Side-chain changes in a minibinder against an SMP-30/gluconolactonase/LRE-like protein

The starting design was a 67-residue minibinder that laid its strands against a helix and neighbouring loops of an SMP-30/gluconolactonase/LRE-like region family protein from Gammaproteobacteria. All structures and binding changes described here are computational predictions, not experimental observations.

Target sequence: MIFSTLVRSLEIDPASHPRGQPHISSASGLAIVGDWFYIVADDENHLIALRSADVEAGSLRMLPLLEARLPTDPAERKRRKRDLEALFHVPGDEGRPPMLVAWGSGSRAQRDFAYIVGLDADGSLAGAARAVSLTRLHDVLRRHVGELNIEAGLVQGDDLCLFSRAHRSAPANGCFRLDLGLAIGFLLADEGAAQVPPVRFAELDLGRIGEVPVGITDATPLVEGGWLLSAVAEDTSNAYDDGRCAGAVLAACSASGKVTWTGRLDGGFKVEGIAFDEQGTLWLTTDADDPGVPSGLRRLPWPLPGYQPQAR

Starting binder: MKIIAYYTINYEKYKIYVFFEYVGKENGEDIVDRYKFYFDANGKLIYWRKRKIKLKSLKDLKYYIKR

Backbone model:
Amino acid sequence: MIFSTLVRSLEIDPASHPRGQPHISSASGLAIVGDWFYIVADDENHLIALRSADVEAGSLRMLPLLEARLPTDPAERKRRKRDLEALFHVPGDEGRPPMLVAWGSGSRAQRDFAYIVGLDADGSLAGAARAVSLTRLHDVLRRHVGELNIEAGLVQGDDLCLFSRAHRSAPANGCFRLDLGLAIGFLLADEGAAQVPPVRFAELDLGRIGEVPVGITDATPLVEGGWLLSAVAEDTSNAYDDGRCAGAVLAACSASGKVTWTGRLDGGFKVEGIAFDEQGTLWLTTDADDPGVPSGLRRLPWPLPGYQPQAR
Amino acid sequence: MKIIAYYTINYEKYKIYVFFEYVGKENGEDIVDRYKFYFDANGKLIYWRKRKIKLKSLKDLKYYIKR
């Protein structure tokens, strides 16, 4: 059993929250760039930002990714939200600054958008978000899976990798791989101007906790190659606790998609986002499936005891 | 400029040119700049990238060449 350290709850000044709430409760994607922690939450249309050295409650900033406000009514909010599950850093190239990309899940038509925010060299935000339609790309991805649900994205080497979480009828997770240069070209082009890049797809088998399949919640690159995945087993045959997690895991995968190591996380919350900082510390965001309970920001030393890096 | 290797990747709708330029040695390792140029089916340049590659030996460059 792996135990993480709670660093802070994601509390915010209620005056800064679009609906007056005192915290973030649905954290999902996490990206770390320099001293900046960036978070998306699946029921918010905002990028959440904090600095690593800033531990004070209420210090979070929310920056809109789009101008539409989400309604206060929970059912209407669920219907209209963009369902931002993935957040990842795209490093700068010659003549292009680094950027953050928030990726919509693609589970419904209004979730077929990505949001791109440019970054300064120190990792701070350099302007407003720009929306990109993913409909044509997601239609290609949907040919490989019965129901698309993008939970994570990452850049590693020459690839953009997108991870889709399994559904009840198809219990395997999947990885979509695109050439990074073609993917950037597609994302930055005027709508309709670029062709959809070629996509390679592979299933990922994360096994089960008991009889409950393990589904990907996030992914981050490993320095030795391959990926670290966060994943949960939600017990859908048990209605005691809506959203109750039967277990949470970290899994290391080779670049070919073979699981090479797993570790069980401490119970009691879902791990939804993971990222390494520049010092190699692993950070996690959590969700309690309760809007009255703030999401947590937690950390782990890395590598963990018993972890053996895969040979390159 | 000294180009020590190149190759192309062809897709139905895209062509990618990859070039390797030898830069020199740094701390006993060979330093190579890899360029990738991305063209659409009409021959229009749509994107390009450059990455620094550090190699223990130039013979290891073969692992960066597809095929």

On the binder's first and second strands, Tyr11 and Tyr14 covered a largely nonpolar target patch around Leu182 and Pro198. From the third strand, Tyr38 lay against the start of the target helix, while Arg34 and Lys36 paired with target Asp158, and Lys36 also with Asp179. On the fourth strand, Tyr47 through Lys50 reached the helix and the target loop carrying Asp93, Glu94 and Arg96. Throughout, residues numbered above 67 belong to the target. Each step was made on the best design so far, called the reference.

Step 1 was R49Y, on the fourth strand. Arg49 had formed salt bridges with target Asp93 and Asp158 and rested against Asp93 and Leu180. The design ranked far better and became the reference. Tyr49 packed against Asp93 and Gly181 and hydrogen-bonded to Asp158. Binder Ile46 and Lys50 gained packing on Gly185 and Glu94, respectively, although Lys36 lost its bridge to Asp158. A flat ring probably fits the surface beside a glycine better than arginine does, while its hydroxyl still satisfies a carboxylate.

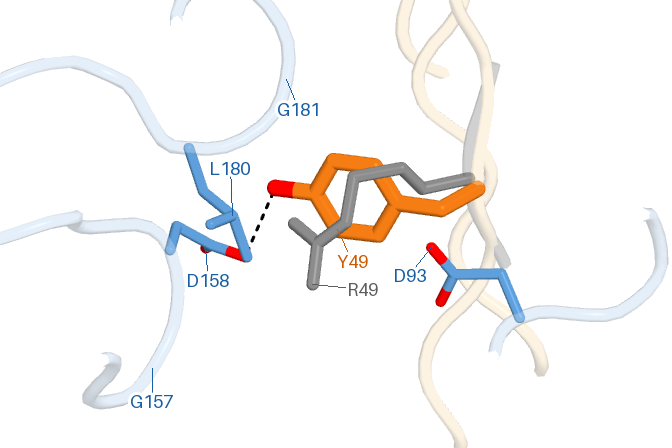
R49Y, with the old side chain in gray, the new one in orange, and target residues including Asp93, Asp158 and Gly181 in blue. Here and below, any dashes link polar atoms that lie close in one sampled model; only those that persist from model to model count as bonds in the text.

Step 2 combined K13D and Y49R. The binder's loop residue Lys13 had touched target Gln195, and Tyr49 had contacted Asp93, Asp158 and Gly181. Predicted binding was reduced. Asp13 still touched Gln195, but Arg49 offered only a salt bridge to Asp158, and Ile46 left Gly185. Given step 1, losing the tyrosine is the likely cause.

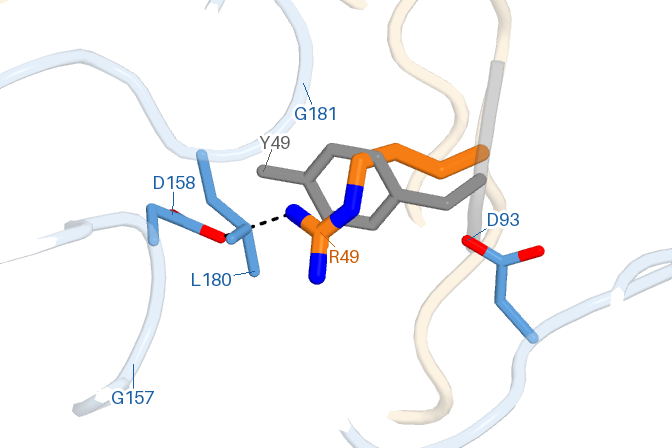
Y49R beside target Asp93, Asp158 and Gly181.

Step 3, I46V, shortened the fourth-strand residue lying on target Gly185. It ranked worse. Valine only grazed the glycine, suggesting that isoleucine's extra carbon helps it reach the helix.

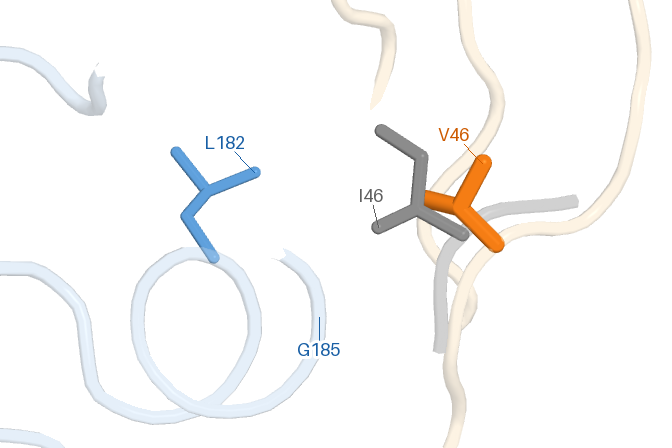
I46V with target Leu182 and Gly185.

Step 4 was Y6K, at a first-strand position with no consistent target contact. The change was predicted to be neutral and was not kept. Lysine likewise stayed clear of the target.

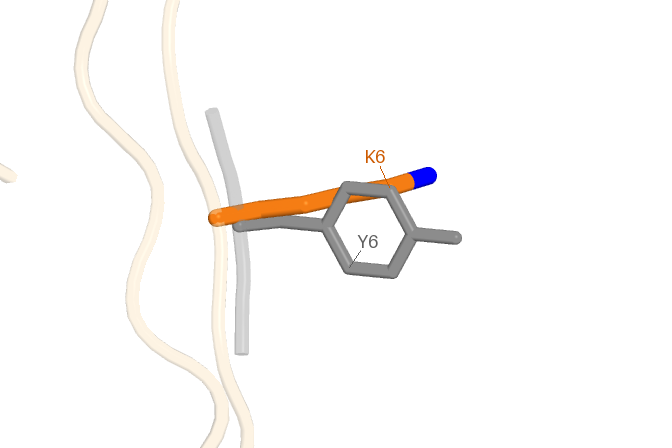
Y6K, with no target residue near enough to draw.

Step 5 paired V23K with Y49R. Val23, on the second strand, had no lasting target contact, whereas Tyr49 met Asp93, Asp158 and Gly181. The pair was predicted to be strongly deleterious. Arg49 bridged to Asp93 and Asp158, Lys23 found no partner, and Ile46 came off Gly185. The reversion probably contributed, but the contacts do not explain the steeper fall than in step 2.

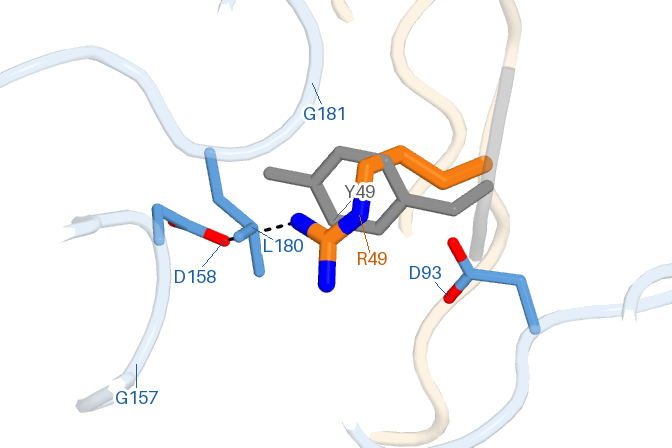
Y49R among target Asp93, Asp158, Leu180 and Gly181.

Step 6 made W48N and K50L on the fourth strand. Both old residues had packed against target Glu94, with Lys50 also forming a salt bridge to it. The design ranked far worse. It could not be placed reliably on the target, so there were no new contacts to read. Losing the broad ring, the positive charge or both may have been responsible.

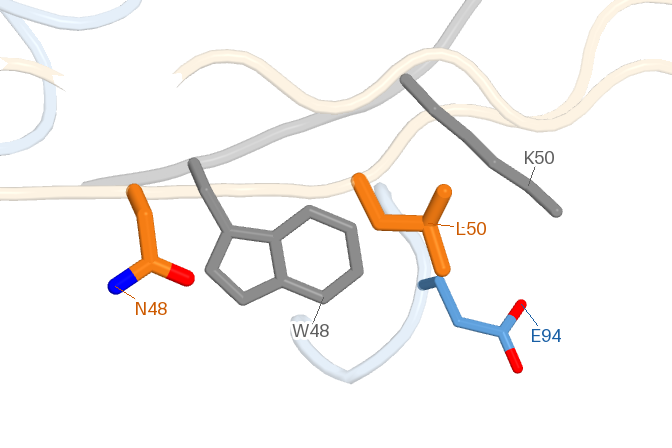
W48N and K50L around target Glu94.

Step 7 was W48I alone, replacing the ring that lay against target Glu94. Predicted binding was greatly reduced. Ile48 merely brushed Asp93, Tyr49 lost its hydrogen bond to Asp158, and Ile46 left Gly185. New contacts elsewhere, including binder Glu12 on Pro198, did not compensate. The tryptophan may help seat the whole fourth strand.

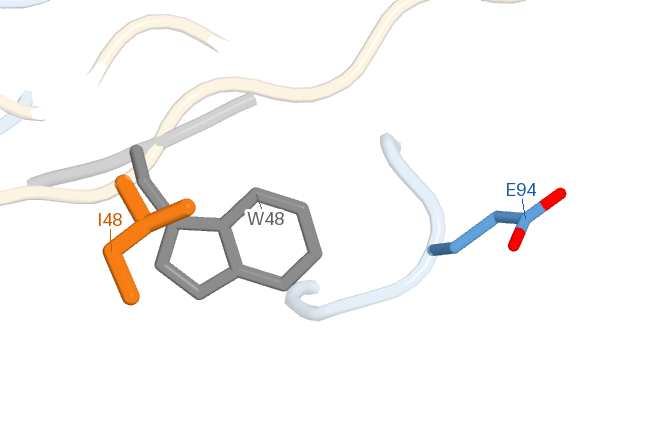
W48I next to target Glu94.

Step 8, R51Y, replaced a fourth-strand arginine that formed a salt bridge with target Asp93 in the reference. It was predicted to be severely damaging. No dependable binding arrangement emerged. A positive charge plausibly matters beside this acidic patch, so the swap that helped at position 49 did not carry over.

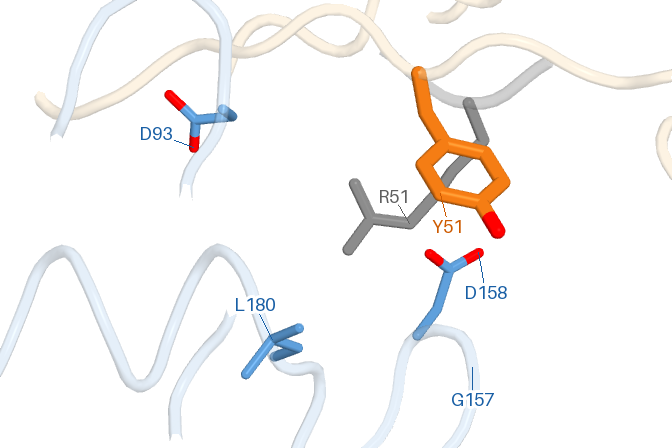
R51Y with target Asp93, Gly157, Asp158 and Leu180.

Step 9 joined I9F and K50R. Ile9, on the first strand, had no regular target contact, and Lys50 packed and paired with Glu94. The result ranked far worse. Arg50 preserved those interactions and Phe9 remained off the target, but Ile46 and Tyr47 lost packing on Gly185 and Arg96. Either larger side chain might have shifted the sheet, though the contacts cannot say which.

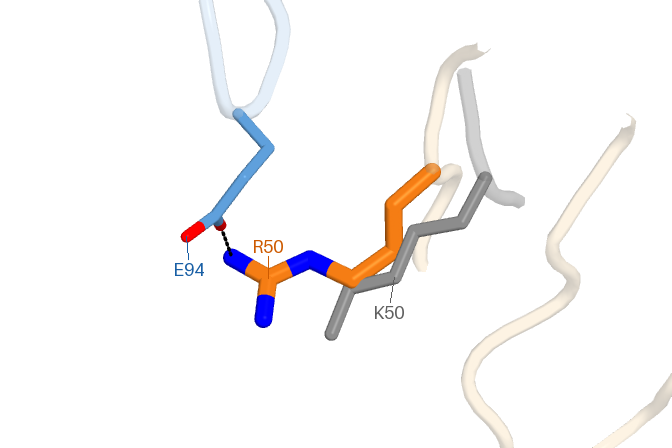
K50R beside target Glu94.

Step 10 was I46M, again at the residue resting on target Gly185. This was predicted to destabilize the complex. Methionine held no persistent contact. Together with the valine result, that suggests the position benefits from both the reach and the branched, less flexible shape of isoleucine.

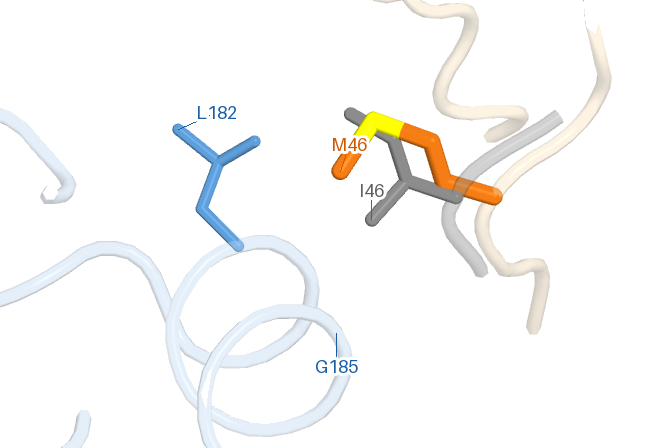
I46M near target Leu182 and Gly185.

Step 11 combined K13Q and W48L, where the old residues touched target Gln195 and Glu94, respectively. Predicted binding was sharply reduced. Gln13 hardly reached Gln195, and Leu48 only skimmed Asp93. Tyr49 again lost its hydrogen bond to Asp158. The resemblance to step 7 points to the missing tryptophan, although K13Q may have contributed.

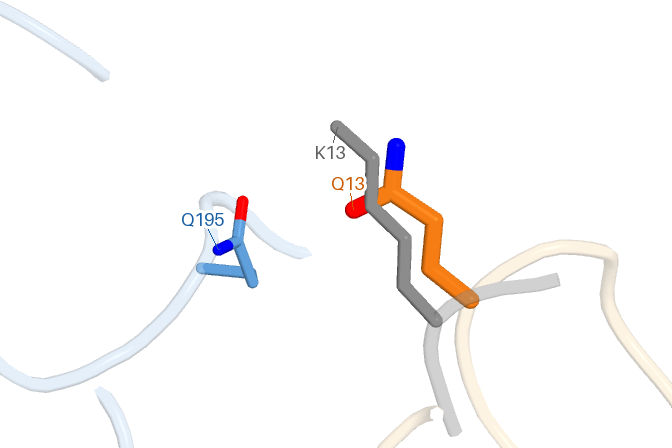
K13Q with target Gln195.

Step 12, D30Y, altered a third-strand residue with no settled target contact. It was predicted to be tolerated, ranking about the same, and the reference stayed. Tyr30 did not engage the target either.

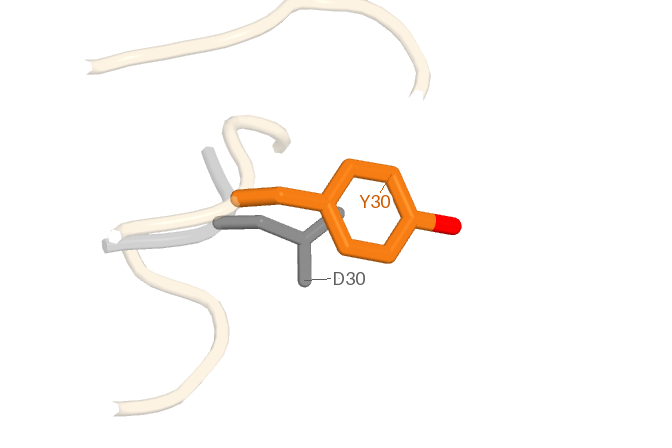
D30Y, with no target residue within drawing range.

Step 13 made Y38I and W48Y. Tyr38 had hydrogen-bonded to target Asp179 and packed against Asp179, Gly181 and Leu182, while Trp48 lay on Glu94. The pair was predicted to destabilize the complex greatly. Ile38 retained Gly181 and Leu182 but lost Asp179, Tyr48 made no stable contact, and Tyr47 lost its hydrogen bond to Asp93. Either change could account for the drop.

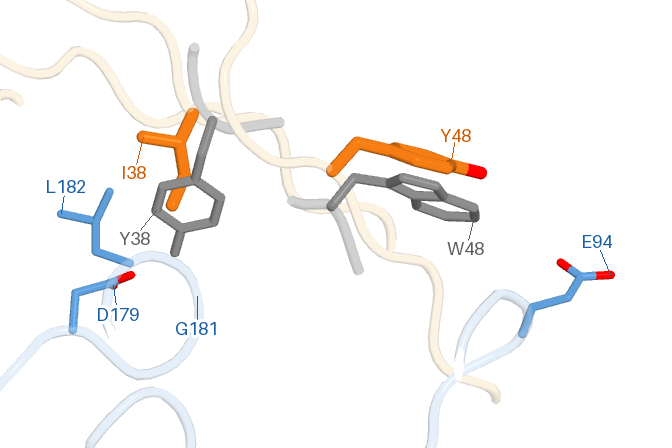
Y38I and W48Y with target Glu94, Asp179, Gly181 and Leu182.

Step 14 was K50H, replacing the lysine that packed against target Glu94 and formed a salt bridge with it. It ranked worse. His50 made only a hydrogen bond to Glu94. Being shorter and mostly uncharged, histidine is probably a poorer partner for the glutamate.

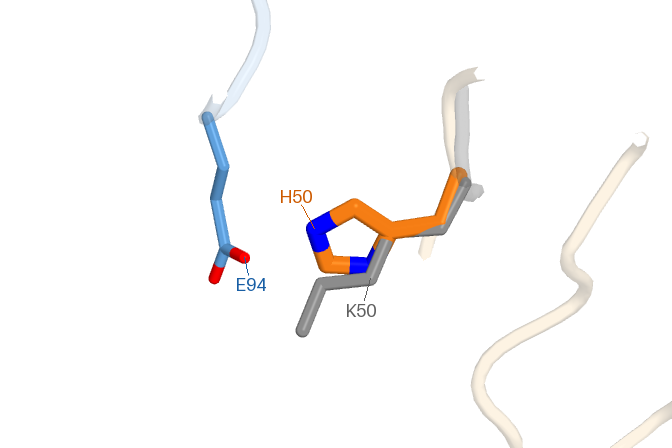
K50H next to target Glu94.

Step 15 was Y47Q. This fourth-strand tyrosine had hydrogen-bonded to target Asp93 and Arg96 and packed against Arg96, Gly181 and Ile184. The change was predicted to be highly deleterious. Gln47 made just a hydrogen bond to the Gly181 backbone, and its neighbours Ile46, Trp48 and Lys50 lost their packing, despite new salt bridges elsewhere. The tyrosine seems to anchor the strand by spanning the target's helix and loop.

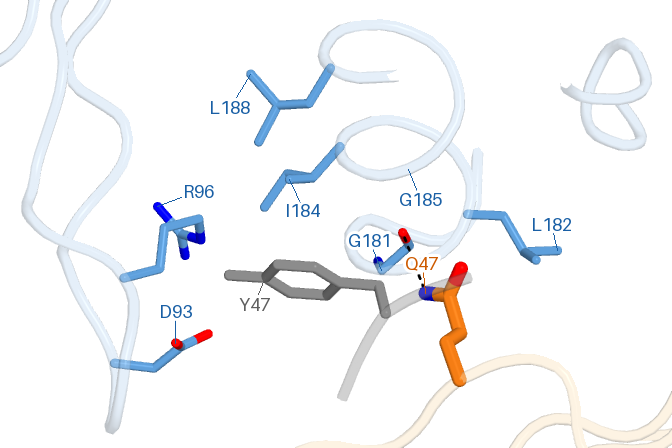
Y47Q among target Asp93, Arg96, Gly181 and Ile184.

Step 16 combined Y14F and I53L. Tyr14 had packed against target Leu182, Gln195 and Pro198 and hydrogen-bonded to the Gln195 backbone. Ile53, on the fourth strand, had no sustained contact. Predicted binding was improved, and both changes entered the reference. Phe14 gave up the hydrogen bond but extended its packing to Val196 and Pro197, while Leu53 stayed off the target. A ring without the hydroxyl may settle better into this nonpolar patch, though neither change was tested alone.

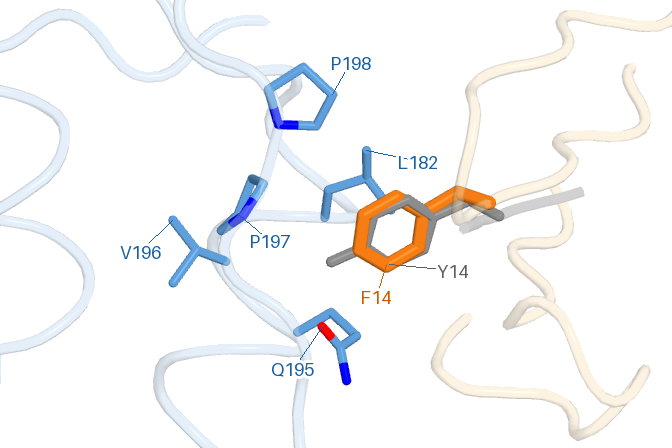
Y14F with target Leu182 and Gln195 through Pro198.

Step 17, A41S, changed a binder loop residue that had no consistent target contact. Predicted binding was essentially unchanged, and the change was not kept. Ser41 hydrogen-bonded to Gln195 while Ile46 lost Gly185, so gain and loss may have cancelled.

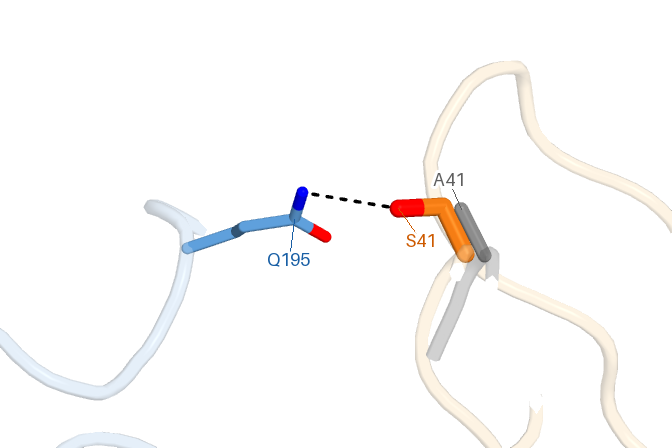
A41S beside target Gln195.

The best design overall came from step 16. It carried Y14F, R49Y and I53L, ranked far better than the start, and had a confidently predicted interface.

Final binder: MKIIAYYTINYEKFKIYVFFEYVGKENGEDIVDRYKFYFDANGKLIYWYKRKLKLKSLKDLKYYIKR

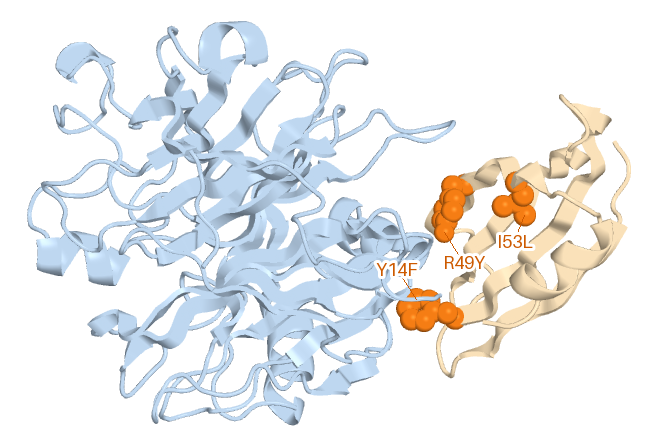
The final complex, with the target in pale blue, the binder in pale orange, and side chains that differ from the start as orange spheres.

Against this target, the predictions favor a fourth strand that combines close packing with polar contacts. That means isoleucine at binder position 46 over target Gly185, tyrosine at 47 between helix and loop, tryptophan at 48 against Glu94, and tyrosine at 49 by Asp93 and Asp158. They also favor lysine at 50 and arginine at 51. In the final model, Lys50 packed against Glu94, and Arg51 engaged Asp158 and the Gly157 backbone.

Elsewhere, the favored design covered the target's Leu182 and Pro198 patch with the rings of Tyr11 and Phe14, and kept Tyr38 bonded to Asp179. Binder Arg34 and Lys36 paired with Asp158 and Asp179, though they were never varied. The predictions argue against replacing the rings at 47 and 48 with smaller side chains, returning to arginine at 49, or removing the positive charges at 50 and 51. They also give no reason to trade aromatic packing for extra salt bridges, even on a surface this acidic.